The target was an MmcQ-like protein from Flavobacteriia.

Target sequence: MNRDQVIHFCENLPHAEATFPFDEHTLVFKIAGKMFALLPLEKDPQMGLKFPPDLLEALRDEHPAIFHGAYMNPTHWGGVYLDGTAASGELQTWIKTSYNLVVAKLPRAQRTQYPLLP

Starting nanobody (VHH), numbered sequentially along the chain: EVQLVESGGGLVQPGRSLTLSCAASGFISDFDYLTWYRQAPGKQRELVAFILYSLTGYADSVKGRFTISRDNAKNSIYLQMNSLRPEDTALYYCAAAKLGVTKGESSKYYWGQGTQVTVSS

This is the structural model for those sequences.
């Protein structure tokens, strides 16, 4: 998936909101006011996603599409190249993982409004 | 290489409407990211509205009042501004970008010079 396809995928996730909270060059997708994906528009095609820390550590060692991005906290946020190195199914799974991590940490009363993605 | 020229600004009363136009010297269909910004004296630049691929969005301050659109045949970007308020007074300018597709391909951004909108009560 390229940048266009990733943006289209993210915008069609339930309750996803596209915003520019930092500057006009960094697209951020939020769920319930919390970030789950970042796309810098002025850099090479790439994005930042949330991962479980153990999974992220393993992916950085083994997967050529995963890199140490200068995004948020590097324990939880990993960089992902959008240059075809990741299969579309892998990328969709990682985006859903990031989304679900955010939803899972919402207060219990809010979680009923935001179903986990299958 | 590409020039953007805004027009349609002016002095209007609160509650009225204006349509801003942004004419491109090249093909607007070549751009992935089309935006309207505004800047009031002494304030930081604000992203007002955008088209990013098929995604359209607005600043919270203008949602429901402003509409961005494009006309590829006329190589133009529009901002329809309804229910104008004194707080909307600013220099409005457009931007267009061709985003890099491959590694090492830089995104190219182009900016207009702006058109003044003054909402006076």
């Amino acid at each position: 998936m390229n940048r266009d396809q990733v943006i289209h995928f993210c915008e069609n996730l339930p309750h996803a909101e596209a915003t520019f909270p930092f500057d006009e060059h960094t697209l951020v997708f939020k769920i319930a006011g919390k970030m789950f994906a970042l796309l810098p528009l002025e850099k090479d095609p790439q994005m930042g996603l949330k991962f479980p820390p153990d999974l992220l550590e393993a992916l950085r060692d083994e997967h050529p599409a995963i890199f140490h991005g200068a995004y948020m906290n590097p324990t939880h946020w990993g960089g992902v190249y959008l240059d075809g190195t990741a299969a579309s199914g892998e990328l969709q799974t990682w985006i859903k993982t990031s989304y679900n991590l955010v939803v899972a940490k919402l207060p219990r009363a809010q979680r009923t409004q935001y179903p986990l993605l299958p | 290489e590409v020039q953007l020229v805004e027009s349609g600004g002016g002095l209007v009363q609160p509650g009225r409407s204006l349509t801003l136009s942004c004419a491109a010297s090249g093909f607007i269909s070549d751009f992935d990211y089309l935006t309207w910004y505004r800047q009031a004296p002494g304030k930081q630049r604000e992203l007002v509205a955008f088209i990013l691929y098929s995604l359209t969005g607005y600043a919270d301050s203008v949602k429901g009042r402003f509409t961005i659109s494009r006309d590829n045949a006329k190589n133009s970007i529009y901002l329809q501004m309804n229910s104008l308020r004194p707080e909307d007074t600013a220099l409005y300018y457009c931007a267009a970008a061709k985003l890099g597709v491959t590694k090492g391909e830089s995104s190219k951004y182009y900016w207009g010079q702006g058109t003044q909108v003054t909402v006076s009560s």

All structures and effects on binding were computed with a model, and none was measured.

Step 1 made Y33S+S107T in the binder. Y33, in CDR1, lay against target F20 and L41 and hydrogen-bonded to the backbone of target E24, while S107, in CDR3, bonded to the backbone of target L41. The result was a predicted loss against the starting design. T107 kept its bond, but S33 made no lasting contact, and binder Y53 left target R3. Serine was probably too short to stand in for the ring.

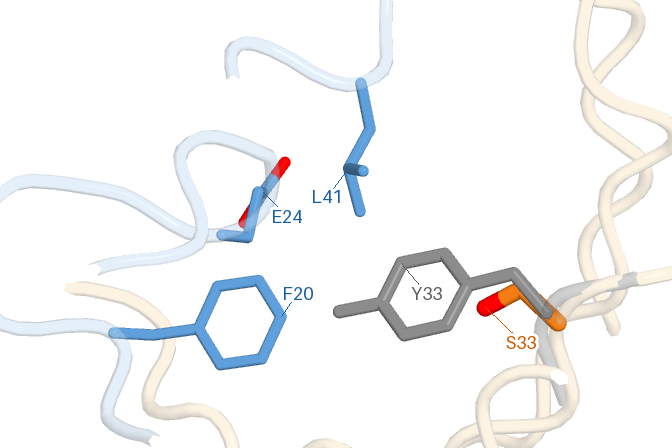
Y33S beside target F20, E24 and L41, with the old side chain gray, the new one orange and target residues blue. These views use one predicted model apiece and draw its polar contacts as dashes; only those that persist from model to model count as bonds in the text.

Step 2 introduced V101R+K103L in CDR3, where V101 grazed target P45 and K103 rested on target D44. The pair scored above the starting design and became the parent. R101 stayed peripheral, L103 met target Y81, and binder S107 gained packing and a backbone hydrogen bond with target E42, although binder L55 left target A18. A better-seated loop may explain the gain, but neither mutation was tested alone.

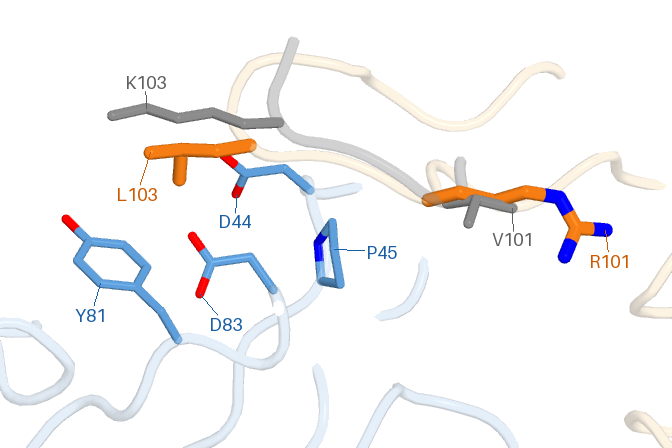
V101R+K103L with target D44, P45, Y81 and D83.

Step 3 combined Y33D+G104T+Y109M. Y33 touched target F20, E24 and L41; in CDR3, the G104 backbone bonded to target D44, and Y109 contacted target H25 and E42. A large predicted loss followed, and the parent was kept. The model could not place the variant reliably. Removing two aromatic rings and putting an acid near target E24 were plausible causes.

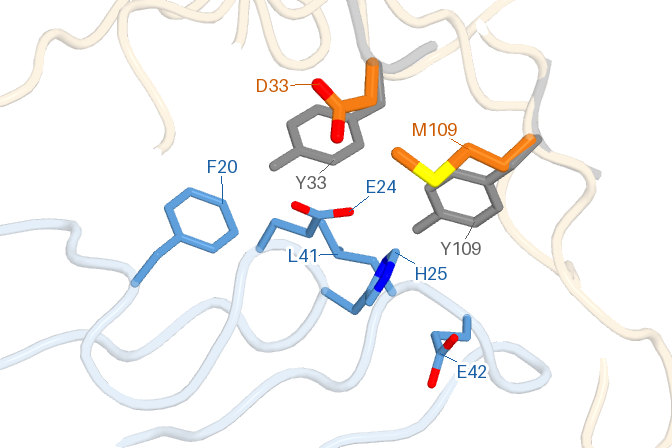
Y33D+Y109M laid onto the parent's pose, with target F20, E24, H25, L41 and E42.

Step 4 tried G100V+L103Q in CDR3. The G100 backbone bonded to target R3, and L103 leaned on target Y81. This variant was predicted to bind worse than the parent. V100 kept the bond and Q103 touched target D44, but binder G104 and S107 lost their backbone bonds to target D44 and E42, respectively. That loosening may have outweighed a recovered contact between binder L55 and target A18.

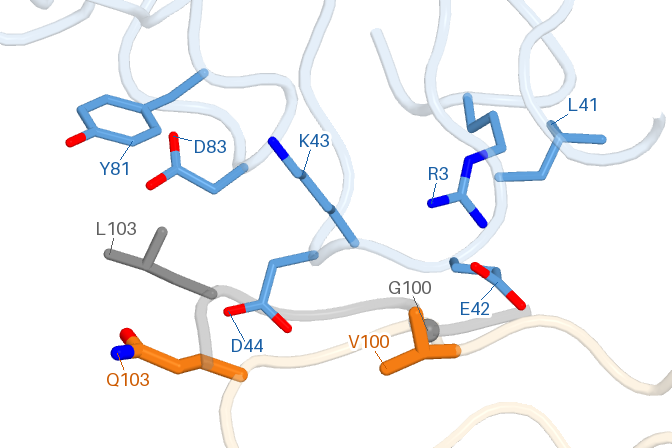
G100V+L103Q among target R3, E42, D44 and Y81.

Step 5 placed two tryptophans, L55W+R101W. L55, in CDR2, sat against E11 on a target helix, while R101 only brushed target P45. The design scored far below the parent and gave no dependable structure. One or both rings may have been too bulky for their surroundings.

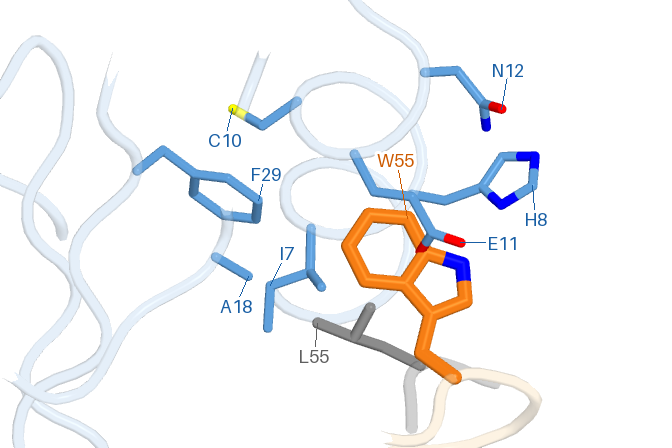
L55W laid onto the parent's pose, near target I7, H8, E11, A18 and F29.

Step 6 changed neighbours in CDR2, Y53V+S54H. Y53 covered R3, D4 and I7 on the target helix, and S54 skimmed target H8 and E11. The predicted loss was large, and the binding geometry was uncertain. Valine probably could not span the surface that tyrosine covered, though histidine may have contributed too.

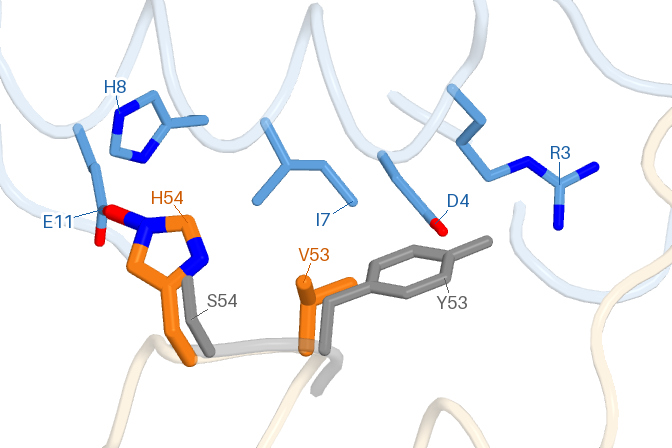
Y53V+S54H along target R3, D4, I7, H8 and E11.

Step 7 tested Y33F+S54I+Y109V. Besides their packing, Y33 hydrogen-bonded to the target E24 backbone and Y109 to target H25; S54 lay at the fringe of target H8 and E11. The variant was predicted to bind much worse than the parent. No trustworthy complex emerged, so a cost from losing both hydroxyls and the ring at 109 remained a conjecture.

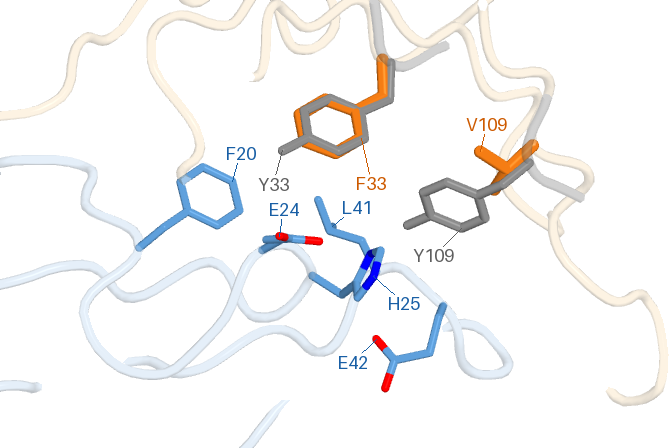
Y33F+Y109V with target F20, E24, H25, L41 and E42.

Step 8 made Y33T+Y53K+L55F. Y33 met target F20, E24 and L41, while Y53 and L55 lined the target helix at R3, D4, I7 and E11. It scored far below the parent, without a settled binding mode. Two tyrosines were gone, and the new lysine may have been repelled by target R3.

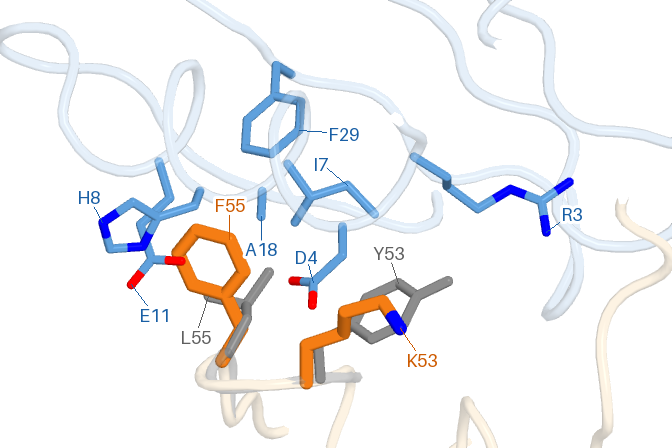
Y53K+L55F laid onto the parent's pose, beside target R3, D4, I7, E11 and A18.

Step 9 brought in Y53D+Y58A+G104S. Y53 contacted target R3, D4 and I7, Y58 in CDR2 had no persistent partner, and G104 bonded to target D44. The outcome was a large predicted loss, with no reliable placement. Trading a ring for a carboxylate near target D4 seemed a likely contributor.

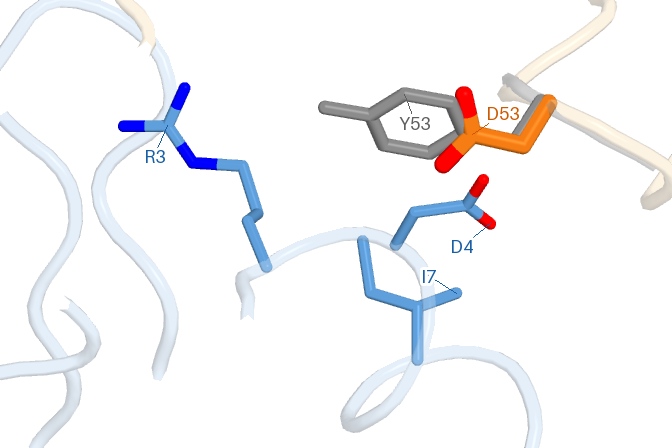
Y53D laid onto the parent's pose, facing target R3, D4 and I7.

Step 10 tried G100P+L103K. G100 offered only its backbone bond to target R3, and L103 lay on target Y81. A predicted gain made this the new parent. P100 preserved the bond and added packing against target E42 and K43, while the restored K103 returned to target D44. Binder L55 picked up target I7 and A18, though binder S107 lost its bonds to target L41 and E42. Proline may have filled space and stiffened the loop, but its effect was not isolated.

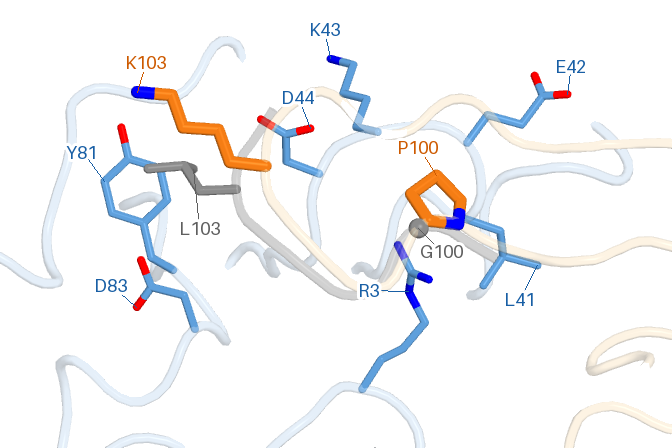
G100P+L103K with target R3, E42, K43, D44 and Y81.

Step 11 altered CDR3 with P100Y+T102N+G104H. P100 engaged target R3, E42 and K43, T102 grazed target D44 and P45, and G104 bonded to that same D44. The variant scored far below the parent. Y100 retained only the bond to target R3, and N102 and H104 scarcely reached target D44. The larger residues apparently did not replace the close fit of the proline-containing loop.

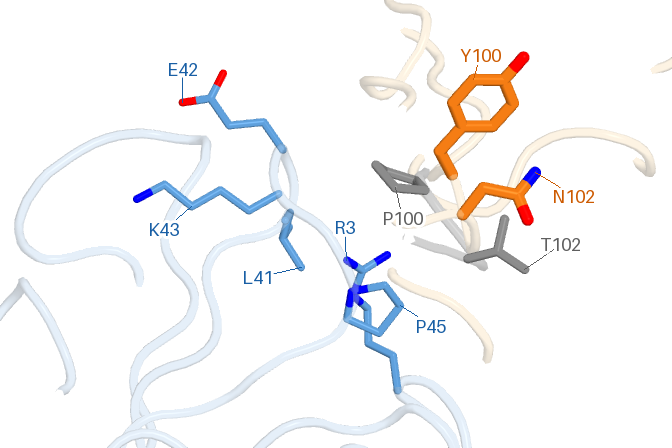
P100Y+T102N near target R3, L41, E42, K43 and P45.

Step 12 paired Y53H+L99M. Y53 lay across target R3, D4 and I7, and L99, in CDR3, bridged target R3 and L41. Binding was predicted to be much worse. H53 touched and hydrogen-bonded to target D4 alone, and M99 kept only target L41. The new polar contacts, including a bond from binder Y109 to target E42, seemingly did not repay the packing lost at target R3 and I7.

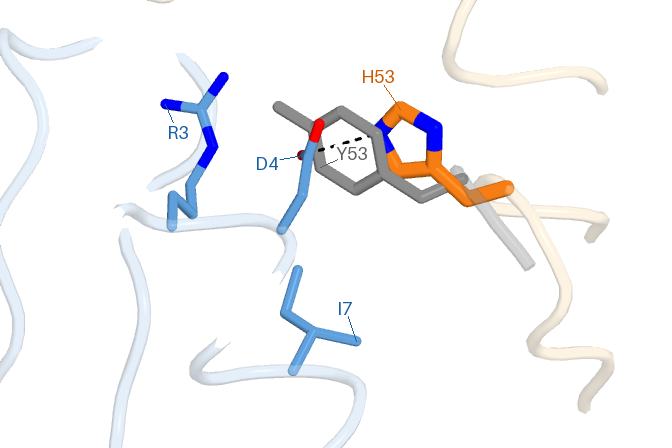
Y53H beside target R3, D4 and I7.

Step 13 added positive charge to CDR3 through L99R+E105K. L99 rested on target R3 and L41, while E105 was marginally in contact with target D44. This gave a large predicted loss and no well-defined complex. An arginine next to target R3 could have replaced hydrophobic packing with repulsion.

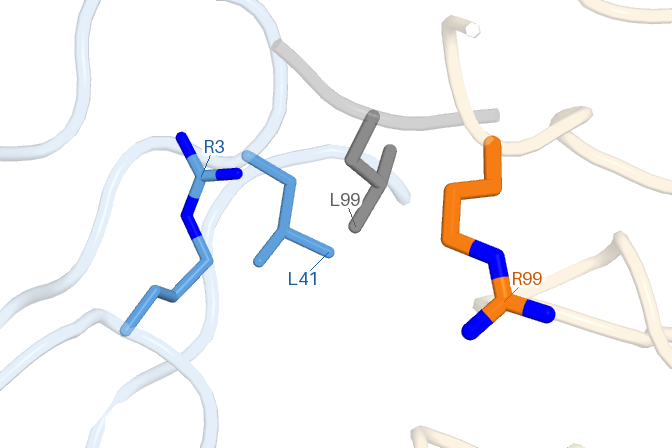
L99R laid onto the parent's pose, with target R3 and L41.

Step 14 tested L99F+T102M. L99 touched target R3 and L41, and T102 brushed target D44 and P45. The design scored about level with the parent, which was retained. F99 contacted target L41 and E42, and M102 stayed peripheral. Binder Y109 switched its hydrogen bond from target H25 to E42, and binder Y33 left target L41. These exchanges appeared to cancel out.

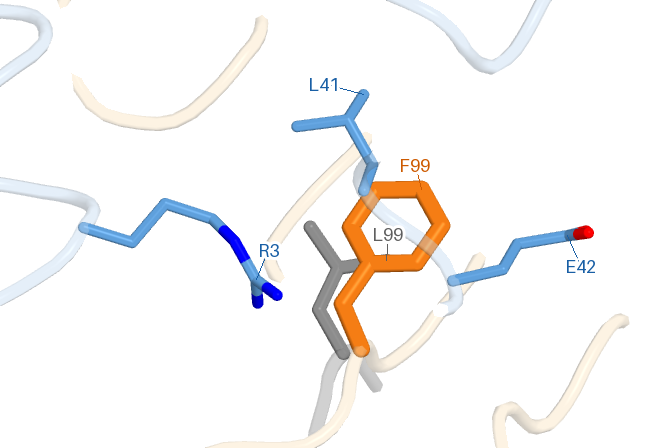
L99F among target R3, L41 and E42.

Step 15 combined Y33F+Y53D+L99I. Y33 contacted target F20, E24 and L41, Y53 covered target R3, D4 and I7, and L99 spanned target R3 and L41. It was predicted to bind far worse than the parent, and its orientation was unresolved. As in step 9, an aspartate near target D4 was a suspect, though the other mutations could not be excluded.

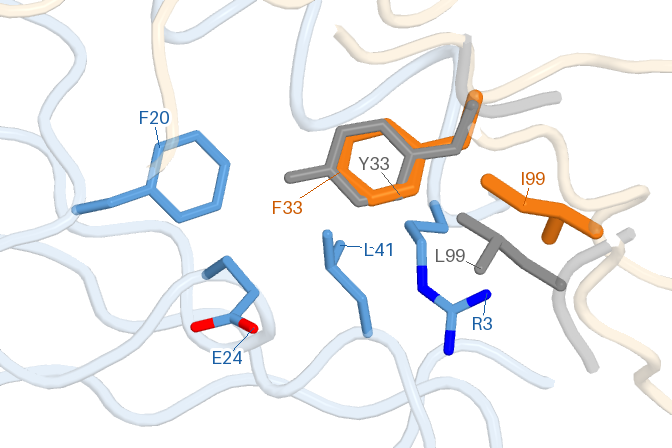
Y33F+L99I laid onto the parent's pose, with target R3, F20, E24 and L41.

Step 16 made Y53N+T102R. Y53 sat on target R3, D4 and I7, and T102 skimmed target D44 and P45. The predicted loss was large. N53 held only a hydrogen bond to target D4, R102 remained marginal, and binder P100 left target K43. Binder S54 gained a bond to target E11, but binder D32 and D60 approached target D4 and E17, respectively. Lost packing and repulsion between acids probably both mattered.

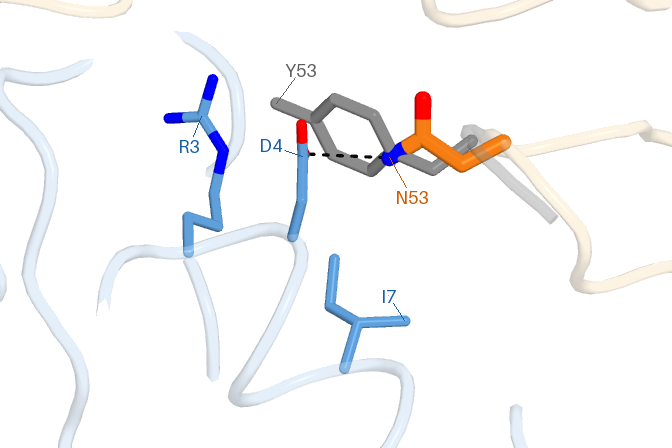
Y53N facing target R3, D4 and I7.

Step 17 introduced L55F+E105D. In this parent, L55 nestled among target I7, E11, A18 and L27, while E105 grazed target D44. The pair scored far below the parent. F55 kept target E11 and A18 but lost I7 and L27, and D105 stayed at the edge. The flat ring likely fitted this hydrophobic patch less well than branched leucine.

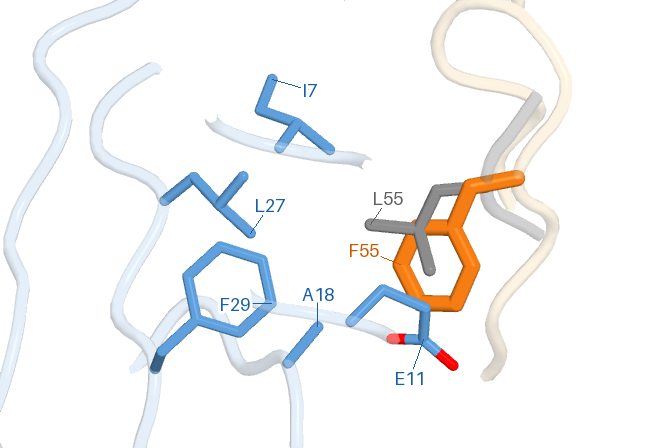
L55F among target I7, E11, A18, L27 and F29.

Step 18 tried Y33R+L52I+G104S. Y33 touched target F20, E24 and L41, L52 in CDR2 lay against target I7, L27 and L41, and G104 bonded to target D44. The variant was predicted to bind better and became the parent. R33 kept target L41 and the bond to the E24 backbone, I52 shifted onto target F20, and S104 had no stable contact. Hydrogen bonds appeared from binder Y37 to target E24 and from binder S107 and Y109 to target E42. Arginine's length and charge may have suited this acidic region while isoleucine covered F20, but the contributions could not be separated.

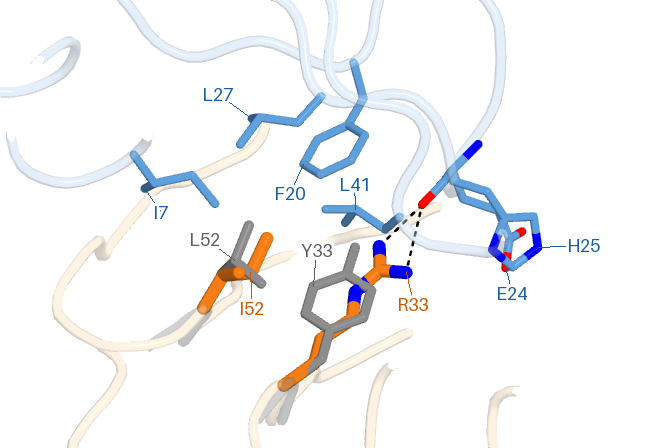
Y33R+L52I with target I7, F20, E24, H25, L27 and L41.

Step 19 tested Y53H+P100N. Y53 covered target R3, D4 and I7, while P100 bonded to target R3 and rested on target E42 and K43. A large predicted loss left the parent in place. No reliable complex was obtained, possibly because packing was weakened in CDR2 and CDR3 at once.

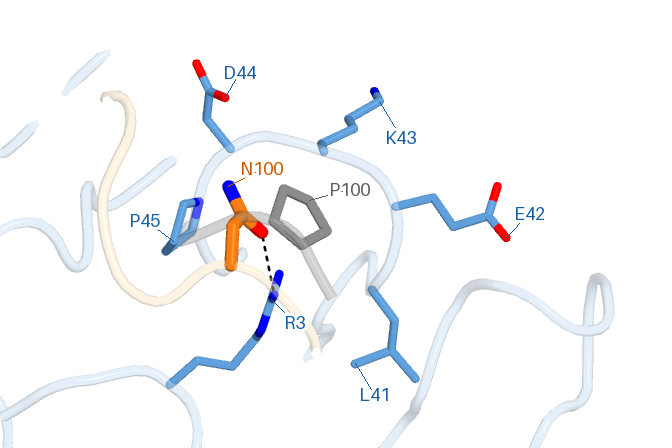
P100N near target R3, L41, E42, K43, D44 and P45.

The best design came from step 18. It carried Y33R+L52I+G100P+V101R+G104S, had a confidently modelled interface, and was predicted to bind far better than the starting nanobody.

Final sequence: EVQLVESGGGLVQPGRSLTLSCAASGFISDFDRLTWYRQAPGKQRELVAFIIYSLTGYADSVKGRFTISRDNAKNSIYLQMNSLRPEDTALYYCAAAKLPRTKSESSKYYWGQGTQVTVSS

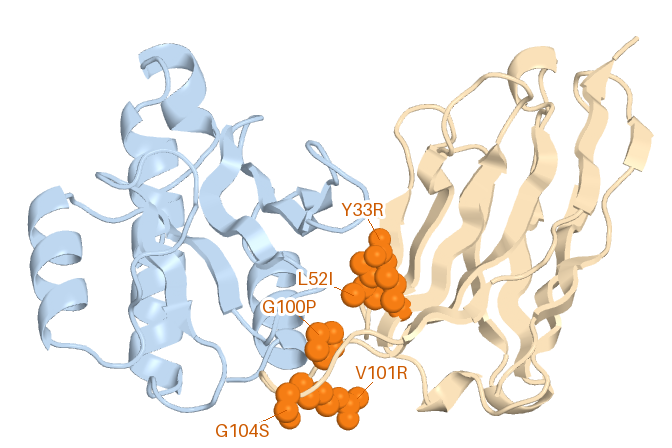
The whole final complex, with the target pale blue, the binder pale orange and side chains that differ from the start as orange spheres.

The predictions favored close packing along the target helix: tyrosine at binder 53 across target R3, D4 and I7, and leucine at binder 55 among target I7, E11, A18 and L27. Every variant that replaced either scored far below its parent, though always with other mutations present. In CDR3, they favored a hydrophobic residue at 99, leucine or perhaps phenylalanine, on target L41, and proline at 100 against target E42 and K43, with its backbone bonded to target R3.

Elsewhere, the best model covered target F20 with the hydrophobic binder residues L47, F50 and I52, and met the target's acids with cations and hydrogen-bond donors. Target E24 was held by binder R33, framework Y37 and a salt bridge from framework R45, and target E42 by binder S107 and Y109. Binder 33 appeared to need a long side chain able to both pack and donate a hydrogen bond, as tyrosine and arginine did. Binder 101, 102 and 105 made little contact, and the backbone bond at 104 was dispensable in the best design.

The predictions argued against short or acidic residues at binder 33 and 53, aromatic bulk at 55 and positive charge at 99, with the caution that each was tested only in combination. They also disfavored giving up broad packing on the target helix in exchange for a new hydrogen bond.